Interviewer: How does an antibody grip a site made largely of loops, where charged side chains and exposed backbone lie among prolines and aromatic rings? The target is a bacterial DUF4326 domain-containing protein.

Its sequence is: MTKPKVLRRGGIGVPRDAIYVGRPTKWGNPYVIGRDGTRKAVIQKYRLWLEGNEDLLAALPDLRGKTLTCWCAPRACHADILLEKANA

The starting antibody Fv is: VH: QVQLQQSGPRLVRPSQTLSLTCAISGDSITNSLAEWSWIRQSPSRGLEWLGRTAYYYRWINDYAVSVKSRITVNPDTSRNQFTLQLNSVTPEDTALYYCARGKLPDKESGWALDYWGQGTLVTVSS VL: QSALTQPASVSGSPGQSITISCTGTSSNLGDDGEVSWYQQHPDKAPKVLLYEVSKRASGVSSRFSGSKSGNTASLTISGLQAEDQADYHCSSVDENLGFVFGGGTKLTVL

Co-folded model of the target and the binder:
Amino acid sequence: MTKPKVLRRGGIGVPRDAIYVGRPTKWGNPYVIGRDGTRKAVIQKYRLWLEGNEDLLAALPDLRGKTLTCWCAPRACHADILLEKANA
Amino acid sequence: QVQLQQSGPRLVRPSQTLSLTCAISGDSITNSLAEWSWIRQSPSRGLEWLGRTAYYYRWINDYAVSVKSRITVNPDTSRNQFTLQLNSVTPEDTALYYCARGKLPDKESGWALDYWGQGTLVTVSS
Amino acid sequence: QSALTQPASVSGSPGQSITISCTGTSSNLGDDGEVSWYQQHPDKAPKVLLYEVSKRASGVSSRFSGSKSGNTASLTISGLQAEDQADYHCSSVDENLGFVFGGGTKLTVL
């Protein structure tokens, strides 16, 4: 079984069934690096946002086992939280 | 082309509520790649960001710690505008008030207040 | 008092280069901290020059450049021109205070 991962959107080798989790989708991070904190702080804020959102939590199974894409890869971002939560 | 047009009274008495409006043209207040802020400027304090409203699947409001107990920023989608309400004002709230758009990134990190209103000088005095 | 410290004023002659500093702490301008710079002419609203430390906003001359080292950010204006006479403000995000501006710097072109 292939380990699910986060890839850069538009990159080589992204599966057809990969799910884009960046803005403006419901999975996007409402917190912005440079406005709401450092990269690390913004990712921590996203975790709390996700954990407080019942609709997003209920939708997490849709992400299970899927490659996730965003513009941030390979740098750390909110997609890492989604990957963790969806596959736990 | 984005333009922000401000309106509201220039004189407010102490203990009353300061209320200002910012009308948006050339963009939508529900643009998920934007936020809508109030900033004020005074000789003693310089520029101070006060708060913002933004729409991202639901409304998000954030306020500066210094005014958090007294401030509300309200969007009005039907008129494509947003308001500032600052309660219980004192003479220290006398300032030039600006509204501004903050562009949120869609592909890259980076945020800036890229469009500003014309400014409204508000005096708080008996 | 501003969480970001700028000199109150700086002056230069046409054609010279000048640098405006913006000093903070690890809670705002540390390793991953970002800074933006705004230009403000008299009786006008501020206009964004730089964001994300060194990226120029659309239409901003390459004479404006930015950098950050340690907890200090710098705006450099090369080839100084009379129209550069204005106030300059830095901004960042503080872990405790949220979004903050520097106290501003008045640039005089002599």
């Amino acid at each position: 079984m292939t380990k699910p991962k986060v890839l850069r959107r538009g990159g080589i080798g992204v599966p057809r069934d990969a799910i884009y989790v960046g803005r403006p989708t419901k999975w996007g991070n409402p917190y912005v690096i440079g406005r709401d904190g450092t990269r690390k702080a913004v990712i921590q804020k996203y975790r709390l946002w996700l954990e407080g959102n019942e609709d997003l939590l209920a939708a997490l199974p849709d992400l299970r086992g899927k490659t996730l894409t965003c513009w941030c890869a390979p740098r750390a971002c909110h997609a890492d939280i989604l990957l963790e939560k969806a596959n736990a | 082309q984005v333009q922000l047009q401000q309106s509201g009274p220039r004189l407010v008495r102490p203990s009353q509520t300061l209320s200002l409006t910012c009308a948006i043209s050339g963009d939508s207040i529900t643009n998920s790649l934007a936020e809508w802020s109030w900033i004020r400027q005074s000789p003693s304090r310089g520029l101070e960001w006060l708060g913002r409203t933004a729409y991202y699947y639901r409304w998000i409001n954030d306020y500066a710690v210094s005014v958090k107990s007294r401030i509300t920023v309200n969007p009005d989608t039907s008129r494509n505008q947003f308001t500032l309400q600052l309660n219980s004002v004192t003479p220290e709230d006398t300032a030039l008030y600006y509204c501004a758009r903050g562009k949120l990134p869609d592909k890259e990190s980076g945020w800036a207040l890229d469009y500003w209103g014309q400014g409204t000088l508000v005096t708080v005095s008996s | 008092q501003s969480a970001l410290t700028q000199p109150a004023s700086v002056s230069g002659s046409p054609g010279q280069s000048i640098t405006i500093s913006c000093t903070g702490t690890s809670s705002n301008l540390g390793d991953d901290g970002e800074v933006s710079w705004y230009q403000q002419h008299p009786d006008k609203a501020p206009k964004v020059l730089l964001y994300e430390v060194s990226k120029r906003a659309s239409g901003v001359s390459s004479r404006f450049s930015g950098s950050k080292s340690g907890n200090t950010a710098s705006l450099t204006i090369s080839g100084l021109q009379a129209e550069d006479q204005a106030d300059y403000h830095c901004s960042s995000v503080d872990e405790n205070l949220g979004f903050v501006f520097g106290g501003g710097t008045k640039l005089t072109v002599l």

Designer: It has to match polar groups while covering the nonpolar surface between them. Every structure here is a model, and every binding outcome is predicted from such models rather than measured. Numbering is sequential along each chain. I call antibody residues heavy or light, and all others belong to the target.

Interviewer: What does the first round, heavy I60V+K107M, do?

Designer: It gives a predicted loss. In the starting design, heavy Ile60 rests on target Pro30 and heavy Lys107 on Trp71. The variant cannot be placed reliably on the target, so its contacts are unknown, and this round cannot separate the two mutations.

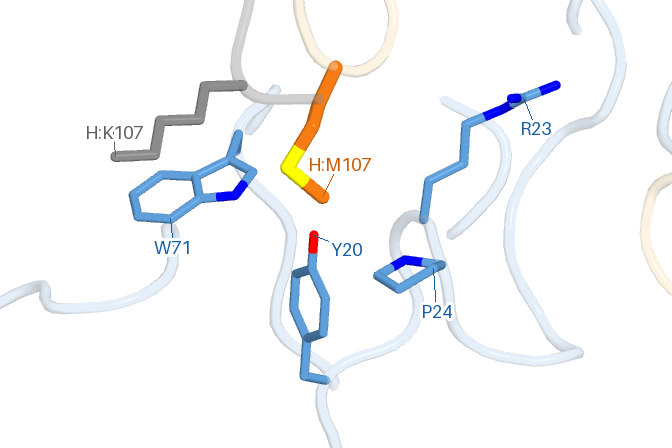
Heavy K107M near Tyr20, Arg23, Pro24 and Trp71, with the old side chain gray, the new one orange and target residues blue. Here and below, any dashes link polar atoms that lie close in one sampled model; the discussion ignores those that don't recur across predictions.

Interviewer: And heavy K107Y alone?

Designer: Predicted affinity is lower than at the start. A ring might seem a natural partner for Trp71, but no dependable complex emerges. Perhaps lysine's flexible chain fits that surface more easily.

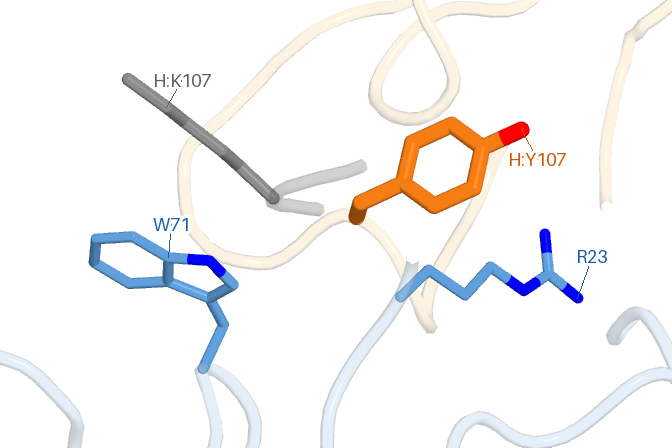
Heavy K107Y beside target Arg23 and Trp71.

Interviewer: What about heavy R58L, in CDR-H2?

Designer: That is predicted to impair binding. The arginine lies against target Trp49, and leucine may lack the reach or the charge to engage that ring. The variant's placement is too uncertain to tell.

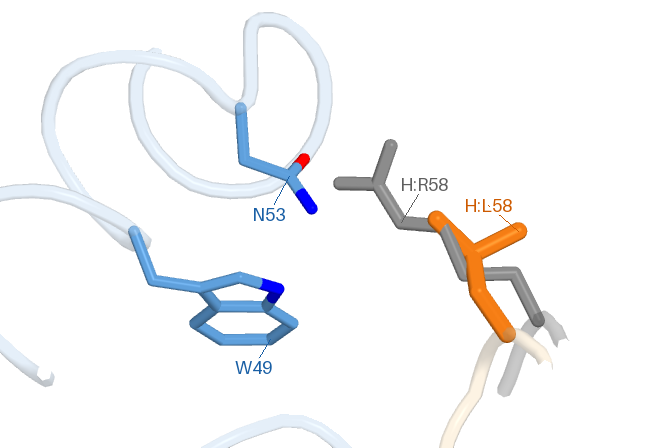
Heavy R58L with target Trp49 and Asn53.

Interviewer: How does heavy S32T+Y56I fare?

Designer: Predicted affinity decreases. The backbone of heavy Ser32 hydrogen-bonds to Arg23, while heavy Tyr56 nestles against Arg23, Pro24, Gly28 and Pro30 and bonds to the Thr25 backbone. Isoleucine has neither ring nor hydroxyl, a plausible cost, but there are two mutations and no trustworthy new structure.

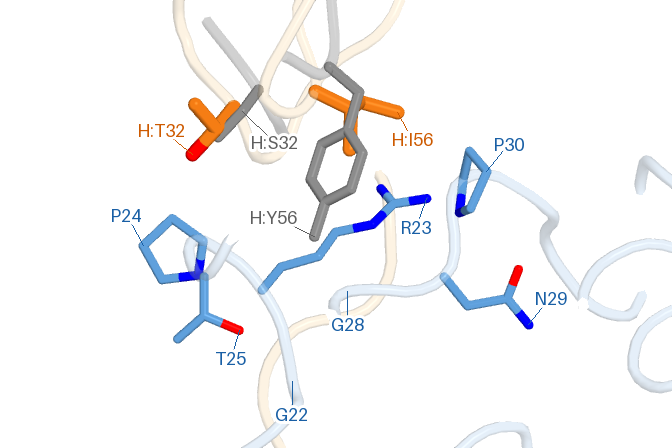
Heavy S32T+Y56I around target Arg23, Pro24, Thr25 and Pro30.

Interviewer: What happens with heavy I60V by itself?

Designer: It is predicted to be damaging. Valine is one carbon smaller and may fall short of Pro30, though the model leaves the new arrangement unresolved.

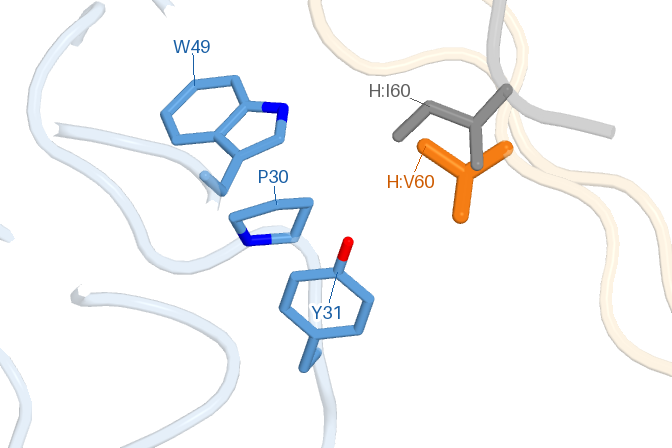
Heavy I60V near target Pro30, Tyr31 and Trp49.

Interviewer: And heavy E35A+Y56L?

Designer: A predicted loss. Alanine cannot make the salt bridge from heavy Glu35, in CDR-H1, to target Arg35, and leucine cannot supply the tyrosine's hydrogen bond. Either could matter, and there is no reliable complex to inspect.

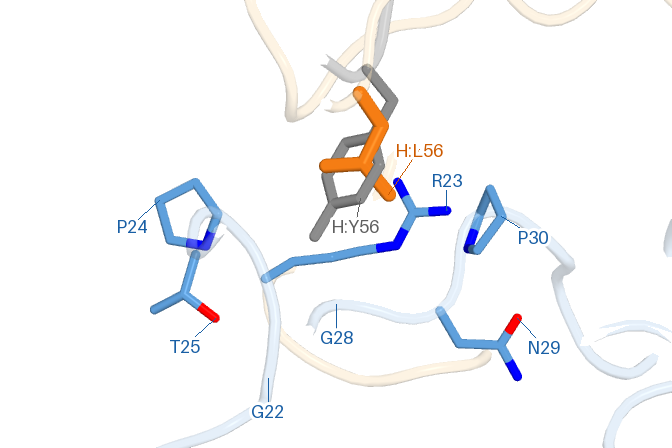
Heavy Y56L among target Arg23, Pro24, Thr25, Gly28 and Pro30.

Interviewer: What does heavy W111E do in CDR-H3?

Designer: Predicted affinity is lower. The tryptophan lies against target Arg35. Glutamate offers that arginine an opposite charge, yet the variant finds no convincing position, which suggests the broad ring is more useful here.

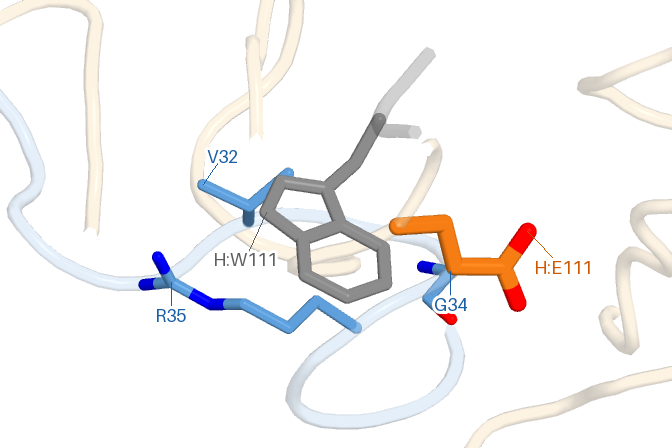
Heavy W111E, laid onto the earlier design's pose, with target Val32, Gly34 and Arg35.

Interviewer: And heavy R52P?

Designer: It is predicted to impair binding. Heavy Arg52 sits close to target Arg35, so removing its charge could ease repulsion. Proline, however, restricts the backbone and may distort CDR-H2. The modelled complex is too doubtful to confirm that.

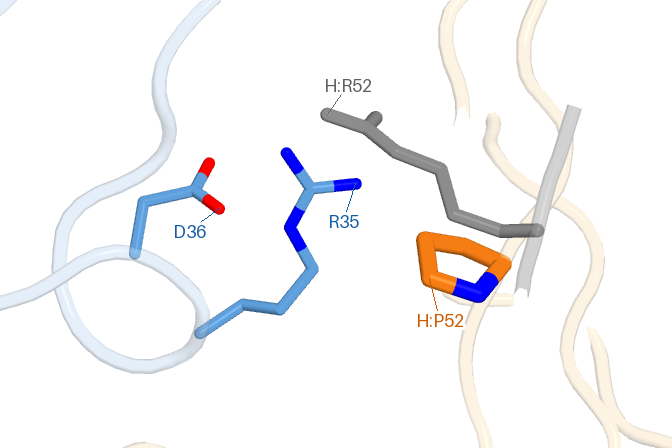
Heavy R52P beside target Arg35 and Asp36.

Interviewer: What comes of heavy A54L?

Designer: A predicted gain over the start, making this the current lead. Neither alanine nor leucine keeps steady contact with the target from this CDR-H2 position. Elsewhere, heavy Glu108 gains a salt bridge to Arg39. The effect may be indirect, as local contacts do not explain it.

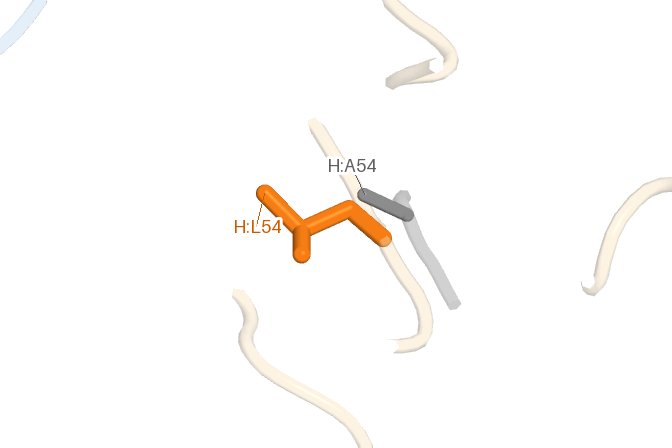
Heavy A54L, with no target residue close enough to be drawn.

Interviewer: With that carried forward, what does heavy E35L do?

Designer: Predicted affinity decreases sharply. Leucine cannot form the glutamate's salt bridge to target Arg35, and the variant has no well-defined placement. I infer that a nonpolar group suits this charged neighbourhood poorly.

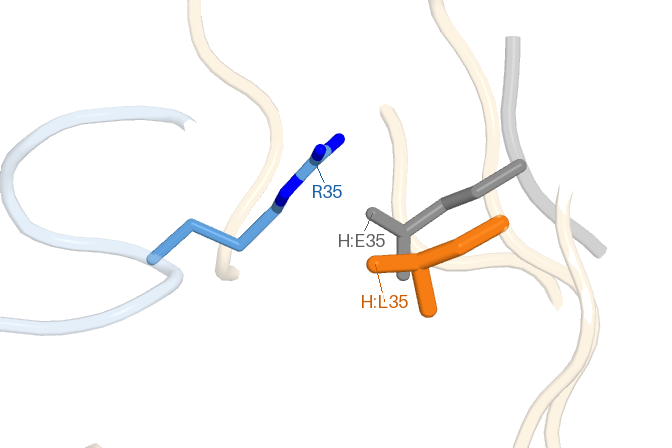
Heavy E35L with target Arg35.

Interviewer: How about heavy Y56H?

Designer: That is a predicted loss. Histidine keeps Gly28 and Pro30 but trades Arg23 and Pro24 for Lys26 and Trp49, and its hydrogen bond moves from the Thr25 backbone to that of Gly28. Heavy Tyr57 exchanges contacts with Pro24 and Thr25 for Asp55 and Leu56, and heavy Glu108 loses its salt bridge. The smaller ring seems to shift how the loop sits.

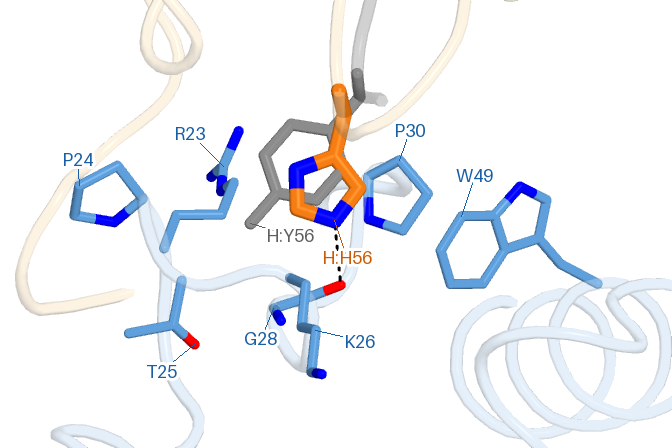
Heavy Y56H with target Arg23, Pro24, Thr25, Lys26, Gly28, Pro30 and Trp49.

Interviewer: What about heavy E35D + light V93S?

Designer: Predicted affinity is much higher, and both join the current lead. In CDR-L3, light Ser93 keeps the valine's contact with target Arg35 and adds hydrogen bonds to the backbone of Arg35 and Gly37. The shorter heavy Asp35 only grazes Arg35 in this model, where glutamate forms a salt bridge. Heavy Leu33 also gains contact with Pro24, heavy Arg58 with Asn53, and heavy Trp111 with Val32. The serine's bonds are an appealing explanation, but neither mutation appears alone.

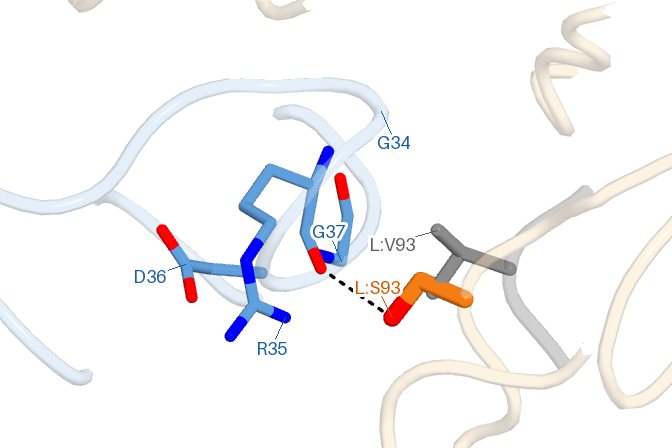
Light V93S beside target Gly34, Arg35, Asp36 and Gly37.

Interviewer: And heavy Y56F+I60R on that background?

Designer: The pair is predicted to be severely damaging. Phenylalanine preserves the ring's packing but drops the bond to Thr25. Heavy Arg60 gives up isoleucine's packing against Pro30 and Trp49 for contact with Tyr31, a bond to the Pro30 backbone and a salt bridge to Asp36, while approaching the like charge of Arg35. Heavy Tyr57 also loses its hold on Pro24 and Thr25. The new polar contacts apparently fail to compensate, though either mutation could be responsible.

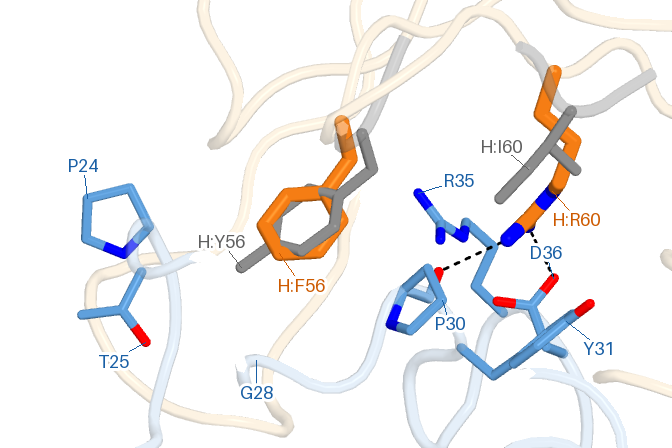
Heavy Y56F+I60R near target Pro24, Thr25, Pro30, Tyr31, Arg35 and Asp36.

Interviewer: What does the round with heavy D106L show?

Designer: Predicted affinity increases, so the current lead takes this mutation too. The aspartate in CDR-H3 rests against Trp71, whereas leucine just brushes Tyr20, Arg23, Pro24 and Trp71. Such faint contacts hardly explain the gain. Possibly an uncharged side chain costs less to shield from water beside those rings.

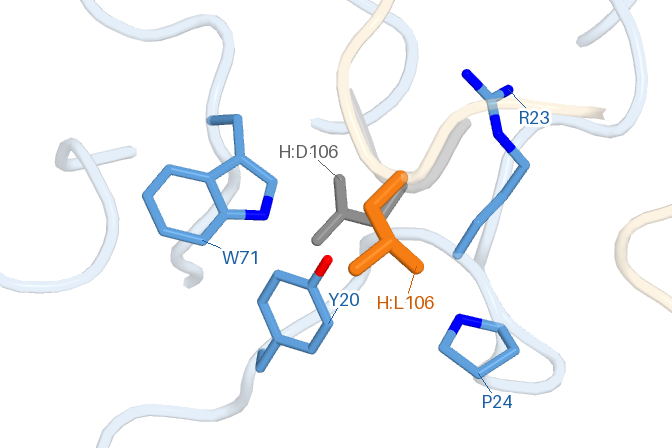
Heavy D106L with target Tyr20, Arg23, Pro24 and Trp71.

Interviewer: And heavy Y56D?

Designer: A large predicted loss. The tyrosine now reaches target Trp49 as well as its earlier partners, while aspartate merely skims Pro24, Thr25, Gly28 and Pro30. Heavy Arg52 loses a salt bridge to Asp36, and heavy Tyr57 and heavy Arg58 lose bonds to the backbone of Pro24 and Gly52, respectively. The ring probably steadies much of CDR-H2.

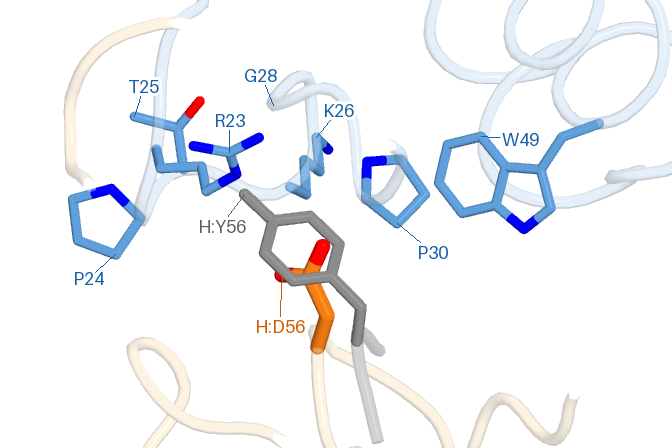
Heavy Y56D among target Pro24, Thr25, Gly28, Pro30 and Trp49.

Interviewer: How does heavy I60L compare?

Designer: It is predicted to be tolerated, with about the same affinity, so the current lead keeps isoleucine. Leucine still covers Pro30 and Trp49 and adds Tyr31, while heavy Tyr57 loses its bond to the Lys26 backbone. Given the valine result, nonpolar size seems to matter more than branching.

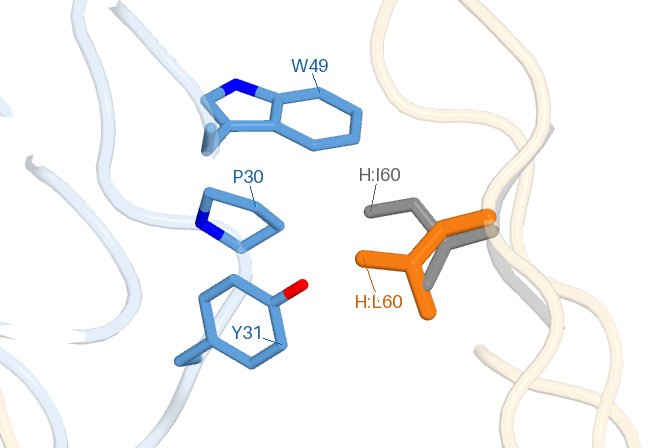
Heavy I60L beside target Pro30, Tyr31 and Trp49.

Interviewer: What about heavy R52A+G110Y?

Designer: Predicted affinity is far lower. Despite the like charges, heavy Arg52 lies against target Arg35 and pairs with Asp36, and alanine does neither. Heavy Gly110 lightly touches Val32 and Ile33, and tyrosine makes similarly glancing contact with Ile33, Arg39 and Arg75. Other contacts come and go, including a lost bond from the heavy Pro105 backbone to Arg23. Losing the salt bridge may hurt, but so may losing glycine's flexibility.

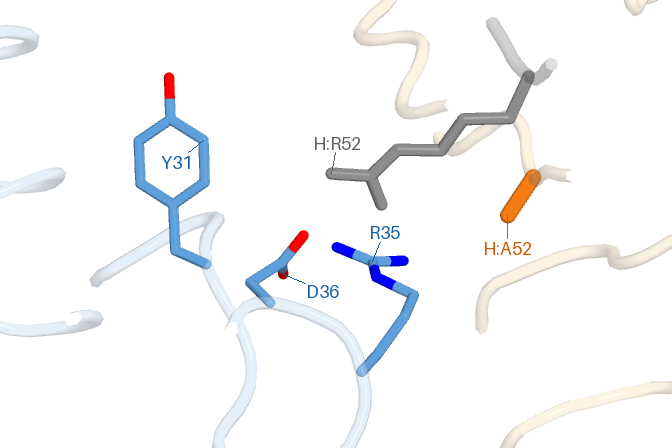
Heavy R52A near target Tyr31, Arg35 and Asp36.

Interviewer: Which design ranks highest overall?

Designer: The one carrying heavy E35D+A54L+D106L and light V93S. Its predicted affinity is far higher than the start's, and its interface is modelled with confidence. In this complex, heavy Asp35 does form a salt bridge with target Arg35.

Its sequence is: VH: QVQLQQSGPRLVRPSQTLSLTCAISGDSITNSLADWSWIRQSPSRGLEWLGRTLYYYRWINDYAVSVKSRITVNPDTSRNQFTLQLNSVTPEDTALYYCARGKLPLKESGWALDYWGQGTLVTVSS VL: QSALTQPASVSGSPGQSITISCTGTSSNLGDDGEVSWYQQHPDKAPKVLLYEVSKRASGVSSRFSGSKSGNTASLTISGLQAEDQADYHCSSSDENLGFVFGGGTKLTVL

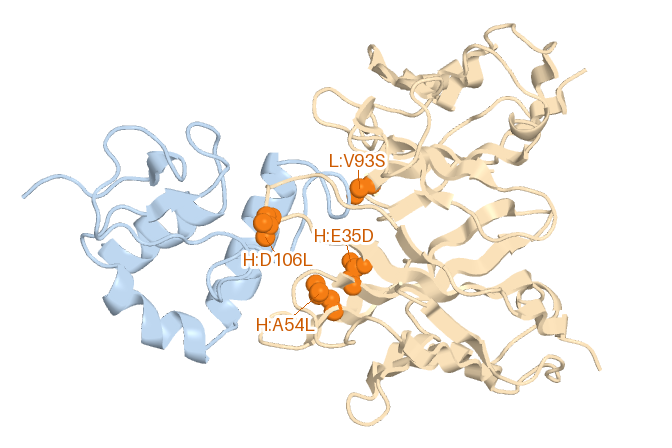
The whole final complex, with the target pale blue, the binder pale orange and side chains that differ from the start as orange spheres.

Interviewer: So what does this target want from a binder?

Designer: Along the target loop from Arg23 to Pro30, the predictions favor tyrosine at heavy 56, offering both a ring and a hydrogen bond, with heavy Tyr57 bonding to the backbone alongside. Nearby, they favor isoleucine or leucine at heavy 60 and arginine at heavy 58.

Around target Arg35, they favor tryptophan at heavy 111 and an acid at heavy 35, best as aspartate together with serine at light 93, while heavy Arg52 pairs with Asp36. Near Trp71, they prefer leucine at heavy 106 and lysine at heavy 107. Leucine at heavy 54 appears to help indirectly.

They argue against replacing heavy Tyr56, shrinking heavy Ile60, putting proline at heavy 52, making heavy 35 nonpolar, or trading the ring of heavy Trp111 for a charge simply because an opposite charge lies nearby.